# Side-chain swaps in a nanobody against a STAS-like domain

The target, a STAS-like domain-containing protein from Gammaproteobacteria: MAVITKEFIRIADDFSDMPYGRDELDGPFNGKVFREKILTPSLKAYPIVHIDMNGTMGYGSSFLDEAFGGLVRDDGFSADELKSRLKLEHSRATVLNRAWNYIEEASN

The starting nanobody: QVQLQESGGGLVQAGGSLRLSCAASGSLSLFHNVGWYRQAPGKQREFVAISMRRGINYAGSVKGRFTISRDNAKNTVYLQMNSLEPEDTAVYYCNVQRRGQSYWGQGTQVTVSA

Backbone model:
Amino acid sequence: MAVITKEFIRIADDFSDMPYGRDELDGPFNGKVFREKILTPSLKAYPIVHIDMNGTMGYGSSFLDEAFGGLVRDDGFSADELKSRLKLEHSRATVLNRAWNYIEEASN
Amino acid sequence: QVQLQESGGGLVQAGGSLRLSCAASGSLSLFHNVGWYRQAPGKQREFVAISMRRGINYAGSVKGRFTISRDNAKNTVYLQMNSLEPEDTAVYYCNVQRRGQSYWGQGTQVTVSA
Repeated sequence: MAVITKEFIRIADDFSDMPYGRDELDGPFNGKVFREKILTPSLKAYPIVHIDMNGTMGYGSSFLDEAFGGLVRDDGFSADELKSRLKLEHSRATVLNRAWNYIEEASN
Repeated sequence: QVQLQESGGGLVQAGGSLRLSCAASGSLSLFHNVGWYRQAPGKQREFVAISMRRGINYAGSVKGRFTISRDNAKNTVYLQMNSLEPEDTAVYYCNVQRRGQSYWGQGTQVTVSA
């Protein structure tokens, strides 16, 4: 049985090339919308989700905290589970480190 | 490049409905985000409704009253506006976006009288 086990999402193409802020008060392409409309549904549908974070105008702390930290705080995922299931890609390691730090901080 | 032309605005009494249209000169399927924004006199432009590849985002003030849709065969985006309130009075702009490019229409006036 061939099973599709991986989903691919590119934030710049599937969401916005200027993601910004935490929630609606900050605009339409915020971290809560990304998490609720795209990220969490994908994690519920596929065992592996790959997020290409390249191609945007950058990421602020509120966006990363809400999008990725919110997976643990609000959506019932564990940081350990995400380490094996969520694959983040960016050419700058600092972006990846910040996103993972928010996930790990949320589990404390 | 794409050109956008809004239509369907006008004067309506509170509680009424309007349907805005935005005709595009090219294929709407090329754009990741297609939506409506509005600007009231003396205020900043704000988003109203955005159709993304993976869902629709409405501003809280219009959720449940407004519905965005598109007809890719006609290259047209619609905004159905029901239960209009005077606070909805604004110029409504169509917007399409693709990777670093954003295109706007000229706007259509919507005026809601008490």

The site combines acidic residues, including target Glu7, Asp13, Asp14, Asp17 and Glu24, with a nonpolar patch of Phe15, Pro28, Phe29, Val33 and Ile38. The binder meets it with all three CDR loops and some framework.

All structures and binding effects here are computed predictions, not laboratory measurements. Each mutant is built on, and compared with, the best design so far, called the reference. Swaps are always in the binder, and numbering runs sequentially along each chain rather than by an antibody scheme.

## Serine 29 to alanine, leucine 30 to serine, histidine 32 to asparagine

Would these CDR1 swaps make the binder better? Probably, yes: predicted binding improves greatly, and this mutant becomes the reference.

Like the histidine, Asn32 rests against target Asp13 and hydrogen-bonds to its backbone. Positions 29 and 30 have no lasting contact before or after, so the contacts do not explain the gain.

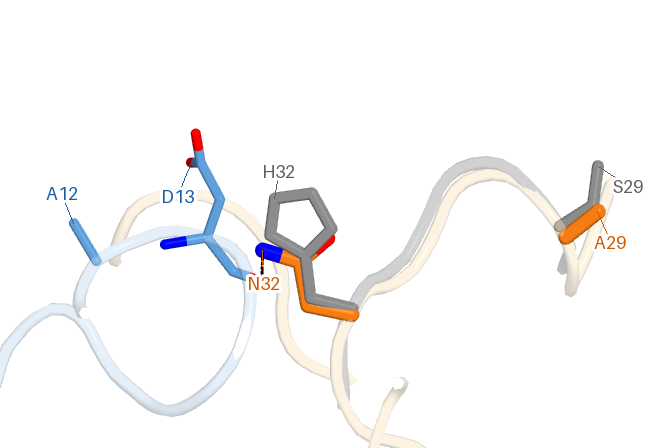
Histidine 32 to asparagine and serine 29 to alanine near target Ala12 and Asp13, with old side chains gray, new ones orange and target residues blue. Dashes in these pictures mark polar contacts in a single prediction; the text follows the consensus of the predictions, so the two can differ.

## Valine 34 to alanine, glutamine 101 to glycine, serine 102 to asparagine

Would this count as affinity maturation? No, predicted affinity erodes sharply.

None of the original residues, one in CDR1 and two in CDR3, steadily touches the target, yet the mutant has no reliable bound arrangement. Altered loop shape or flexibility may be responsible.

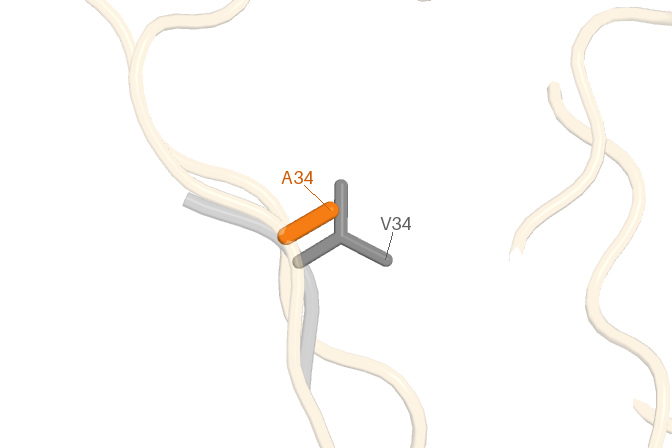
Valine 34 to alanine, with no target residue close enough to draw.

## Arginine 53 to lysine, arginine 54 to tryptophan, glutamine 97 to lysine

What happens to binding in this mutant? It likely falls steeply.

In the reference, both CDR2 arginines form salt bridges with target Asp14, and Arg54 also pairs with Glu7. CDR3's Gln97 lies against target Phe29. The mutant cannot be placed convincingly, perhaps because tryptophan removes a useful charge while Lys97 puts one beside an aromatic ring.

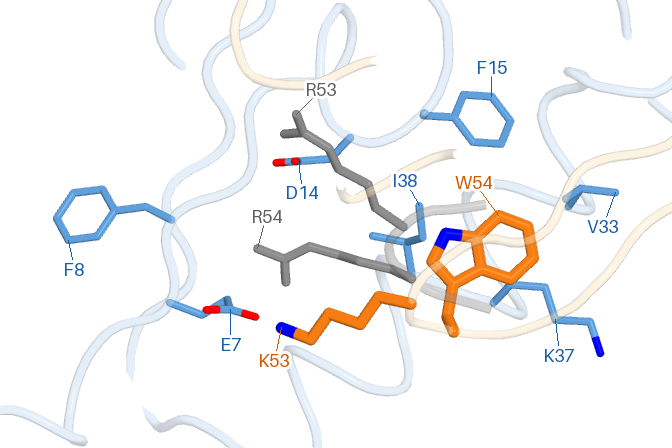
Arginine 54 to tryptophan and arginine 53 to lysine, with target residues including Glu7, Asp14 and Ile38.

## Valine 34 to alanine

Does this swap alone improve binding, or is it a liability? It is a predicted liability.

Neither side chain holds onto the target, but contacts shift elsewhere. Binder Arg53 gains a hydrogen bond to the backbone of target Asp13, while Asn32, Met52 and Ile56 lose contacts with target Asp13, Val33 and Lys37, respectively. The effect seems indirect.

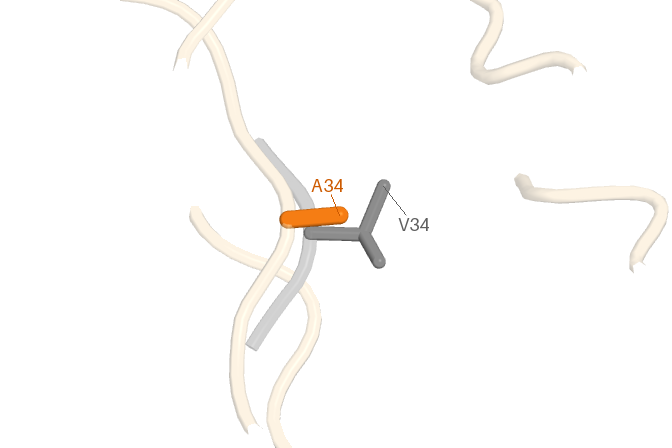
Valine 34 to alanine, with no target residue within drawing range.

## Isoleucine 50 to asparagine

Does this CDR2 swap reduce binding? Yes, the predicted reduction is large.

Ile50 covers target Pro28 and Phe29, whereas the mutant finds no dependable fit. A polar amide probably pays to shed water here without finding a hydrogen-bond partner.

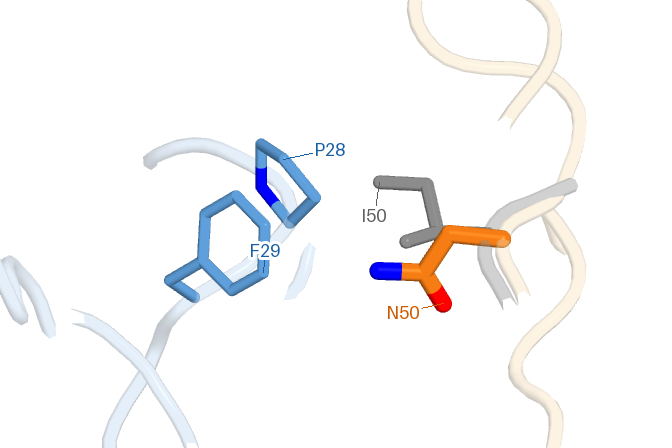
Isoleucine 50 to asparagine, overlaid on the earlier design's pose, by target Pro28 and Phe29.

## Asparagine 33 to tryptophan, arginine 53 to lysine, glutamine 97 to leucine

Is this mutant a stronger binder than the reference, or a weaker one? It is predicted to be much weaker.

CDR1's Asn33 hydrogen-bonds to the backbone of target Phe15 and, like Gln97, touches Phe29. Arg53 pairs with target Asp14. No trustworthy complex emerges after the swaps. Tryptophan may crowd the site, though its effect is not isolated.

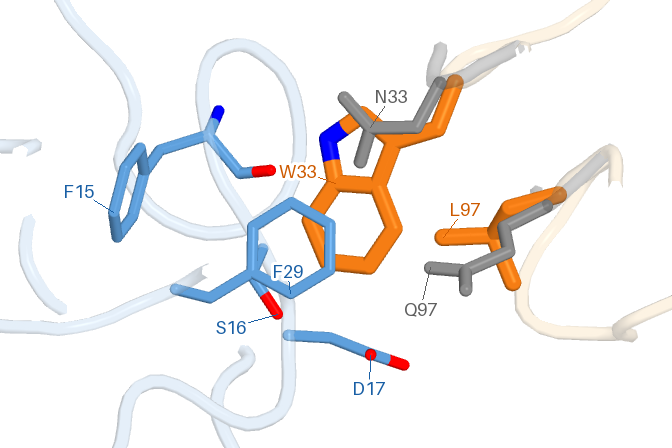
Asparagine 33 to tryptophan and glutamine 97 to leucine, overlaid on the earlier design's pose, near target Phe15, Ser16, Asp17 and Phe29.

## Valine 34 to alanine, glycine 55 to alanine, serine 102 to asparagine

Would these swaps make the binder better? Probably, yes. Predicted binding improves, and all three are carried forward.

In CDR2, Ala55 brushes target Lys37 and Ile38, where glycine had no steady contact. Binder Met52 shifts from target Val33 and Lys37 toward Phe29, while positions 34 and 102 still make no regular contact. Ala34 hurt on its own, so one or both companions apparently outweigh or alter its effect.

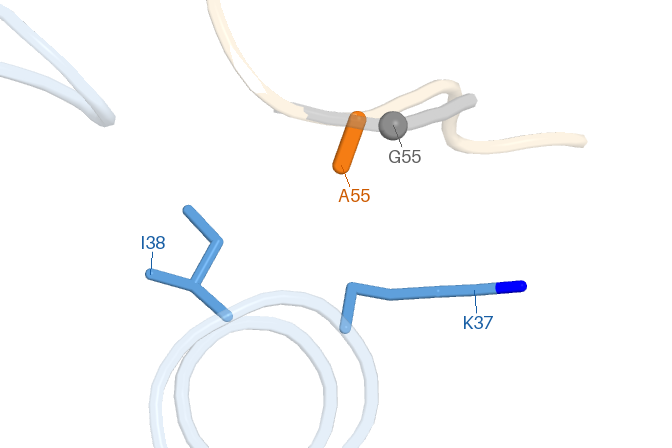
Glycine 55 to alanine beside target Lys37 and Ile38.

## Arginine 53 to glutamine

Is this an affinity-maturing swap? No, it erodes predicted affinity.

The salt bridge to target Asp14 disappears, and neutral glutamine only grazes Asp13 and Asp14. This acidic pair seems to favor a positive partner.

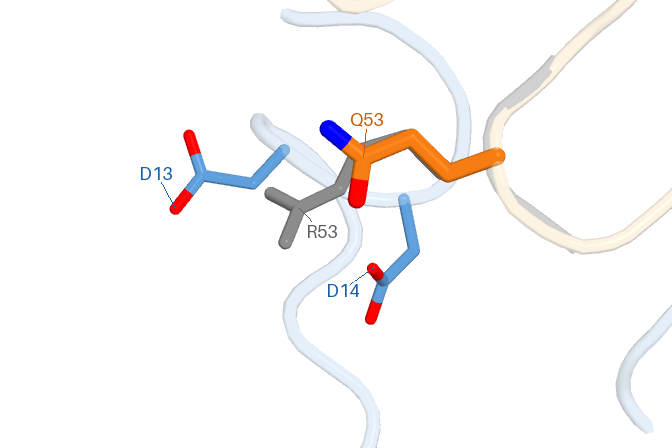
Arginine 53 to glutamine near target Asp13 and Asp14.

## Isoleucine 50 to valine

What happens to binding with this swap? It likely goes up, making this mutant the reference.

Valine gives up target Pro28 but keeps Phe29. Binder Arg53 and Ala55 now press against target Asp14 and Lys37, respectively, although framework Phe47 leaves target Glu24. Unlike asparagine, valine stays nonpolar, and its smaller size may let CDR2 settle better.

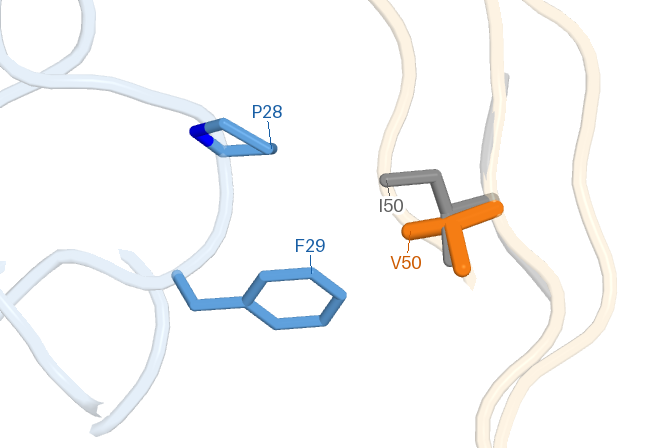
Isoleucine 50 to valine by target Pro28 and Phe29.

## Asparagine 32 to leucine, isoleucine 56 to leucine, tyrosine 58 to asparagine

Do these swaps improve binding, or are they a liability? Together they are a severe predicted liability.

Leu32 spreads across target Asp13 through Ser16 but loses the hydrogen bond to Asp13's backbone. CDR2 positions 56 and 58 still only skim target Lys37 and Glu24. Covering a largely polar stretch with hydrocarbon may contribute to the drop.

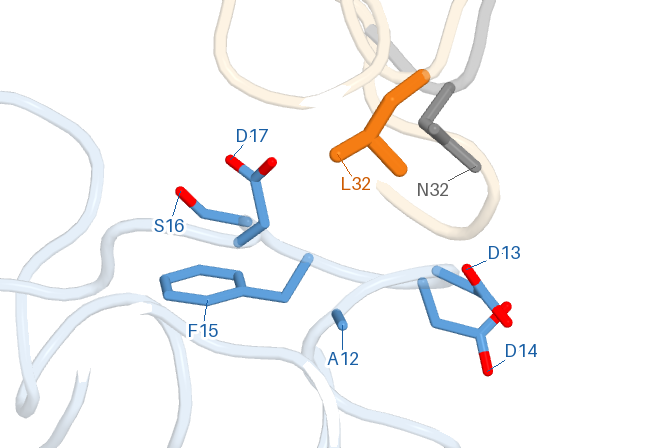
Asparagine 32 to leucine along target Ala12 through Asp17.

## Asparagine 57 to arginine

Does this CDR2 swap reduce binding? Yes, heavily, according to the prediction.

Asn57 hydrogen-bonds to the backbone of target Pro28 and leans on Val33. With arginine, no credible binding position appears. Even on an acidic target, this spot seems to prefer a short, neutral amide.

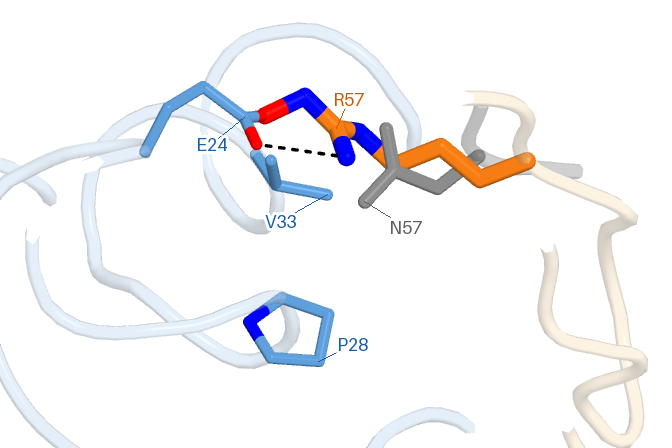
Asparagine 57 to arginine near target Glu24, Pro28 and Val33.

## Asparagine 33 to tryptophan, methionine 52 to lysine, alanine 59 to lysine

Is this mutant stronger or weaker than the reference? Its expected binding is far weaker.

Asn33 and CDR2's Met52 both engage target Phe15 and Phe29, while Ala59 just reaches Glu24. The mutant's placement is unresolved. Bulk at 33 and charge at 52 could each disturb the aromatic patch.

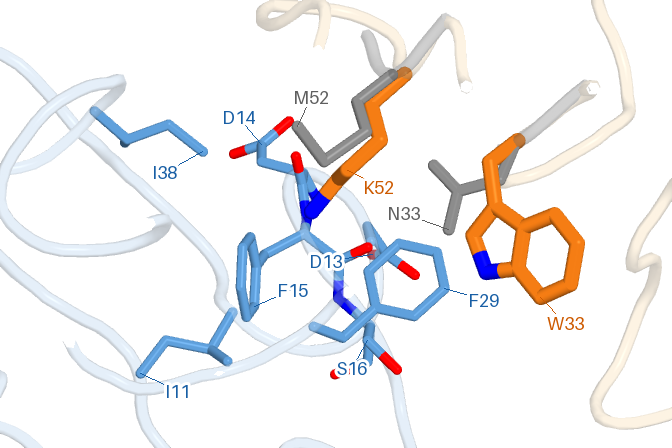
Methionine 52 to lysine and asparagine 33 to tryptophan, overlaid on the earlier design's pose, with target residues including Phe15 and Phe29.

## Asparagine 57 to tyrosine, tyrosine 58 to leucine, arginine 99 to aspartate

Would these swaps make the binder better? Probably not; predicted binding looks much worse.

Tyr57 touches target Pro28 and Val33 without the hydrogen bond, and Leu58 loses a faint contact with Glu24. In CDR3, Asp99 ends a like-charge approach to target Arg10 but forfeits the Asp13 salt bridge and sits near acidic Asp17. Either lost polar interaction could matter.

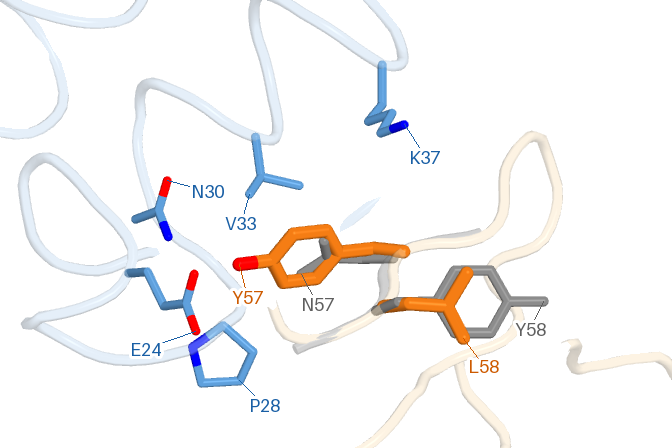
Asparagine 57 to tyrosine and tyrosine 58 to leucine, with target residues including Glu24, Pro28 and Val33.

## Asparagine 33 to isoleucine, arginine 54 to lysine, arginine 99 to glutamine

Would this count as affinity maturation? No, predicted affinity stays about flat, and the reference stands.

Lys54 preserves the salt bridges to target Glu7 and Asp14 and the hydrogen bond to Phe8's backbone, adding a backbone-to-backbone bond with Asp14. Ile33 loses the bond to target Phe15 but touches Ser16 and Phe29. Gln99 gives up both the attraction to target Asp13 and the proximity to Arg10. Gains and losses may cancel.

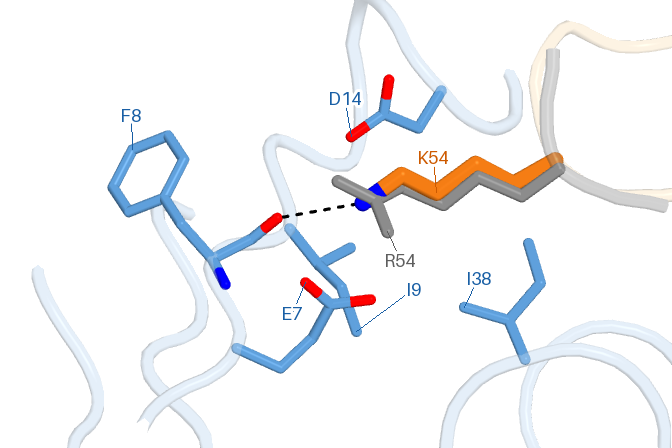
Arginine 54 to lysine among target Glu7, Phe8, Ile9, Asp14 and Ile38.

## Asparagine 32 to histidine, asparagine 57 to leucine, glycine 100 to phenylalanine

What happens to binding in this mutant? It likely goes down.

CDR3's Phe100 keeps its backbone bond to target Asp17 and adds contacts with that residue and target Met18, Gly55, Thr56 and Met57. However, Leu57 loses the hydrogen bond to target Pro28, His32 switches its bond from target Asp13 to Ala12, and framework Gly60 releases target Glu24. The added surface apparently does not compensate.

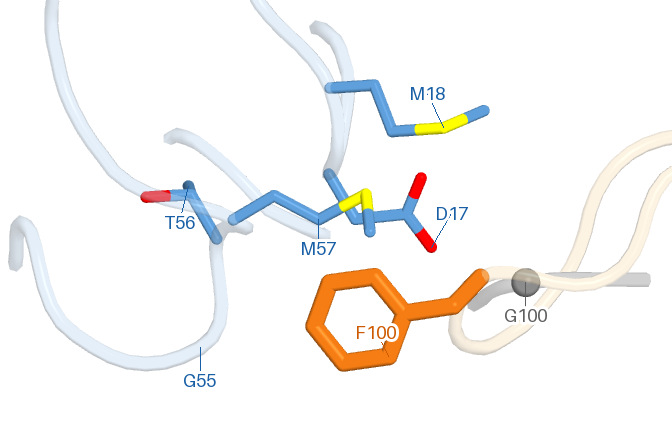
Glycine 100 to phenylalanine beside target Asp17, Met18, Gly55, Thr56 and Met57.

## Asparagine 33 to threonine

Does this swap improve binding, or is it a liability? It is a major predicted liability.

Threonine keeps target Phe29 but loses the bond to Phe15's backbone, and neighboring Asn32 comes away from target Asp13. Ile33 also lacked the Phe15 bond in a mutant that held level, so wider CDR1 movement may matter, or isoleucine's companion swaps may have masked the cost.

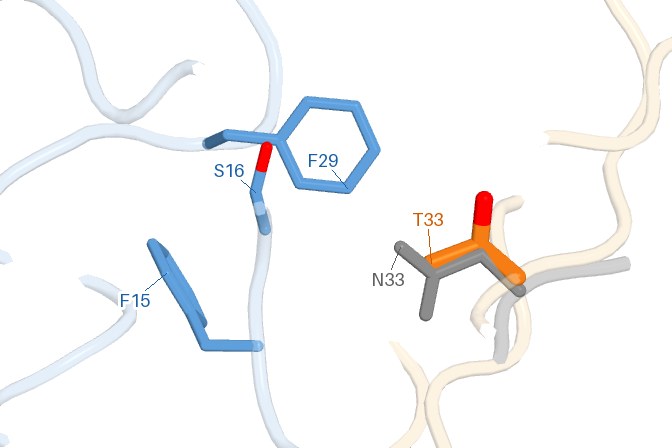
Asparagine 33 to threonine near target Phe15, Ser16 and Phe29.

## Asparagine 32 to histidine, arginine 53 to glutamate, arginine 54 to glycine

Do these swaps reduce binding? Yes, predicted binding drops sharply.

In the reference, Asn32 holds target Asp13, and the arginines pair with Asp14 and Glu7. The mutant has no well-defined bound position, plausibly because both positive charges vanish and Glu53 introduces a negative one near the target's aspartates.

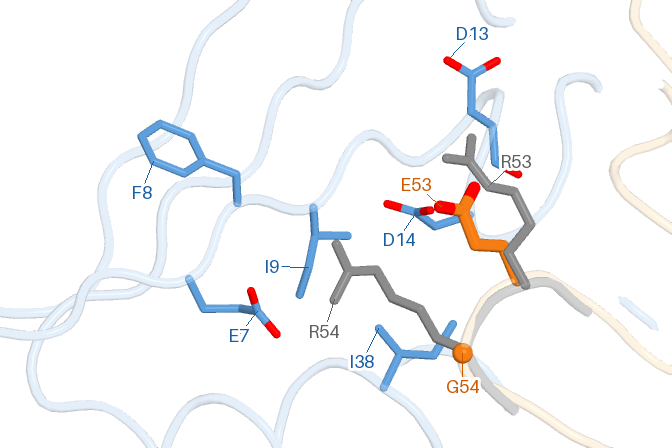
Arginine 54 to glycine and arginine 53 to glutamate, overlaid on the earlier design's pose, with target residues including Glu7, Asp13 and Asp14.

## What the target wants

The best design overall is the Val50 mutant: QVQLQESGGGLVQAGGSLRLSCAASGSLASFNNAGWYRQAPGKQREFVAVSMRRAINYAGSVKGRFTISRDNAKNTVYLQMNSLEPEDTAVYYCNVQRRGQNYWGQGTQVTVSA

It also carries Ala29, Ser30, Asn32, Ala34, Ala55 and Asn102. Its interface is confidently modelled, and its predicted binding is far better than the starting nanobody's.

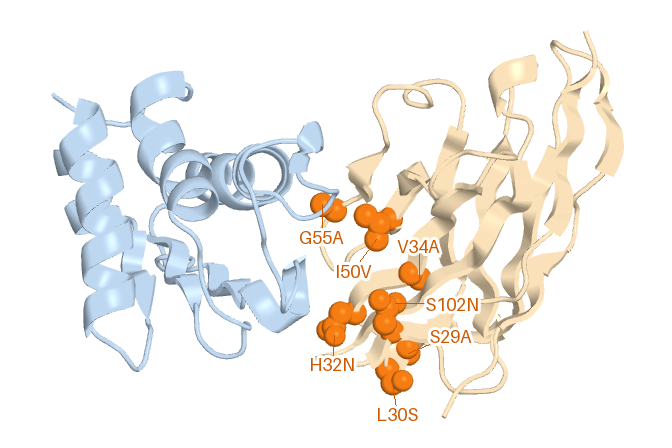
The final complex, with the target pale blue, the binder pale orange and side chains that differ from the start as orange spheres.

The predictions favor positive charge at binder positions 53 and 54, facing target Asp14 and Glu7: arginine at both, with lysine at 54 tolerated in one combination. Arg99 pairs with target Asp13 but may be less essential. On the target's aromatic patch, they favor nonpolar side chains, with compact valine at 50 and methionine at 52, alongside Gln97. Asparagines at binder positions 32, 33 and 57 supply hydrogen bonds to the target backbone at Asp13, Phe15 and Pro28.

The predictions argue against asparagine at 50, threonine at 33, arginine at 57 and loss of charge at 53. Combinations with tryptophan at 33, bulky replacements at 57, or acids at 53 or 99 also fare poorly. Extra contact area is no guarantee of improvement, and even positions that do not touch the target, such as 34, call for care.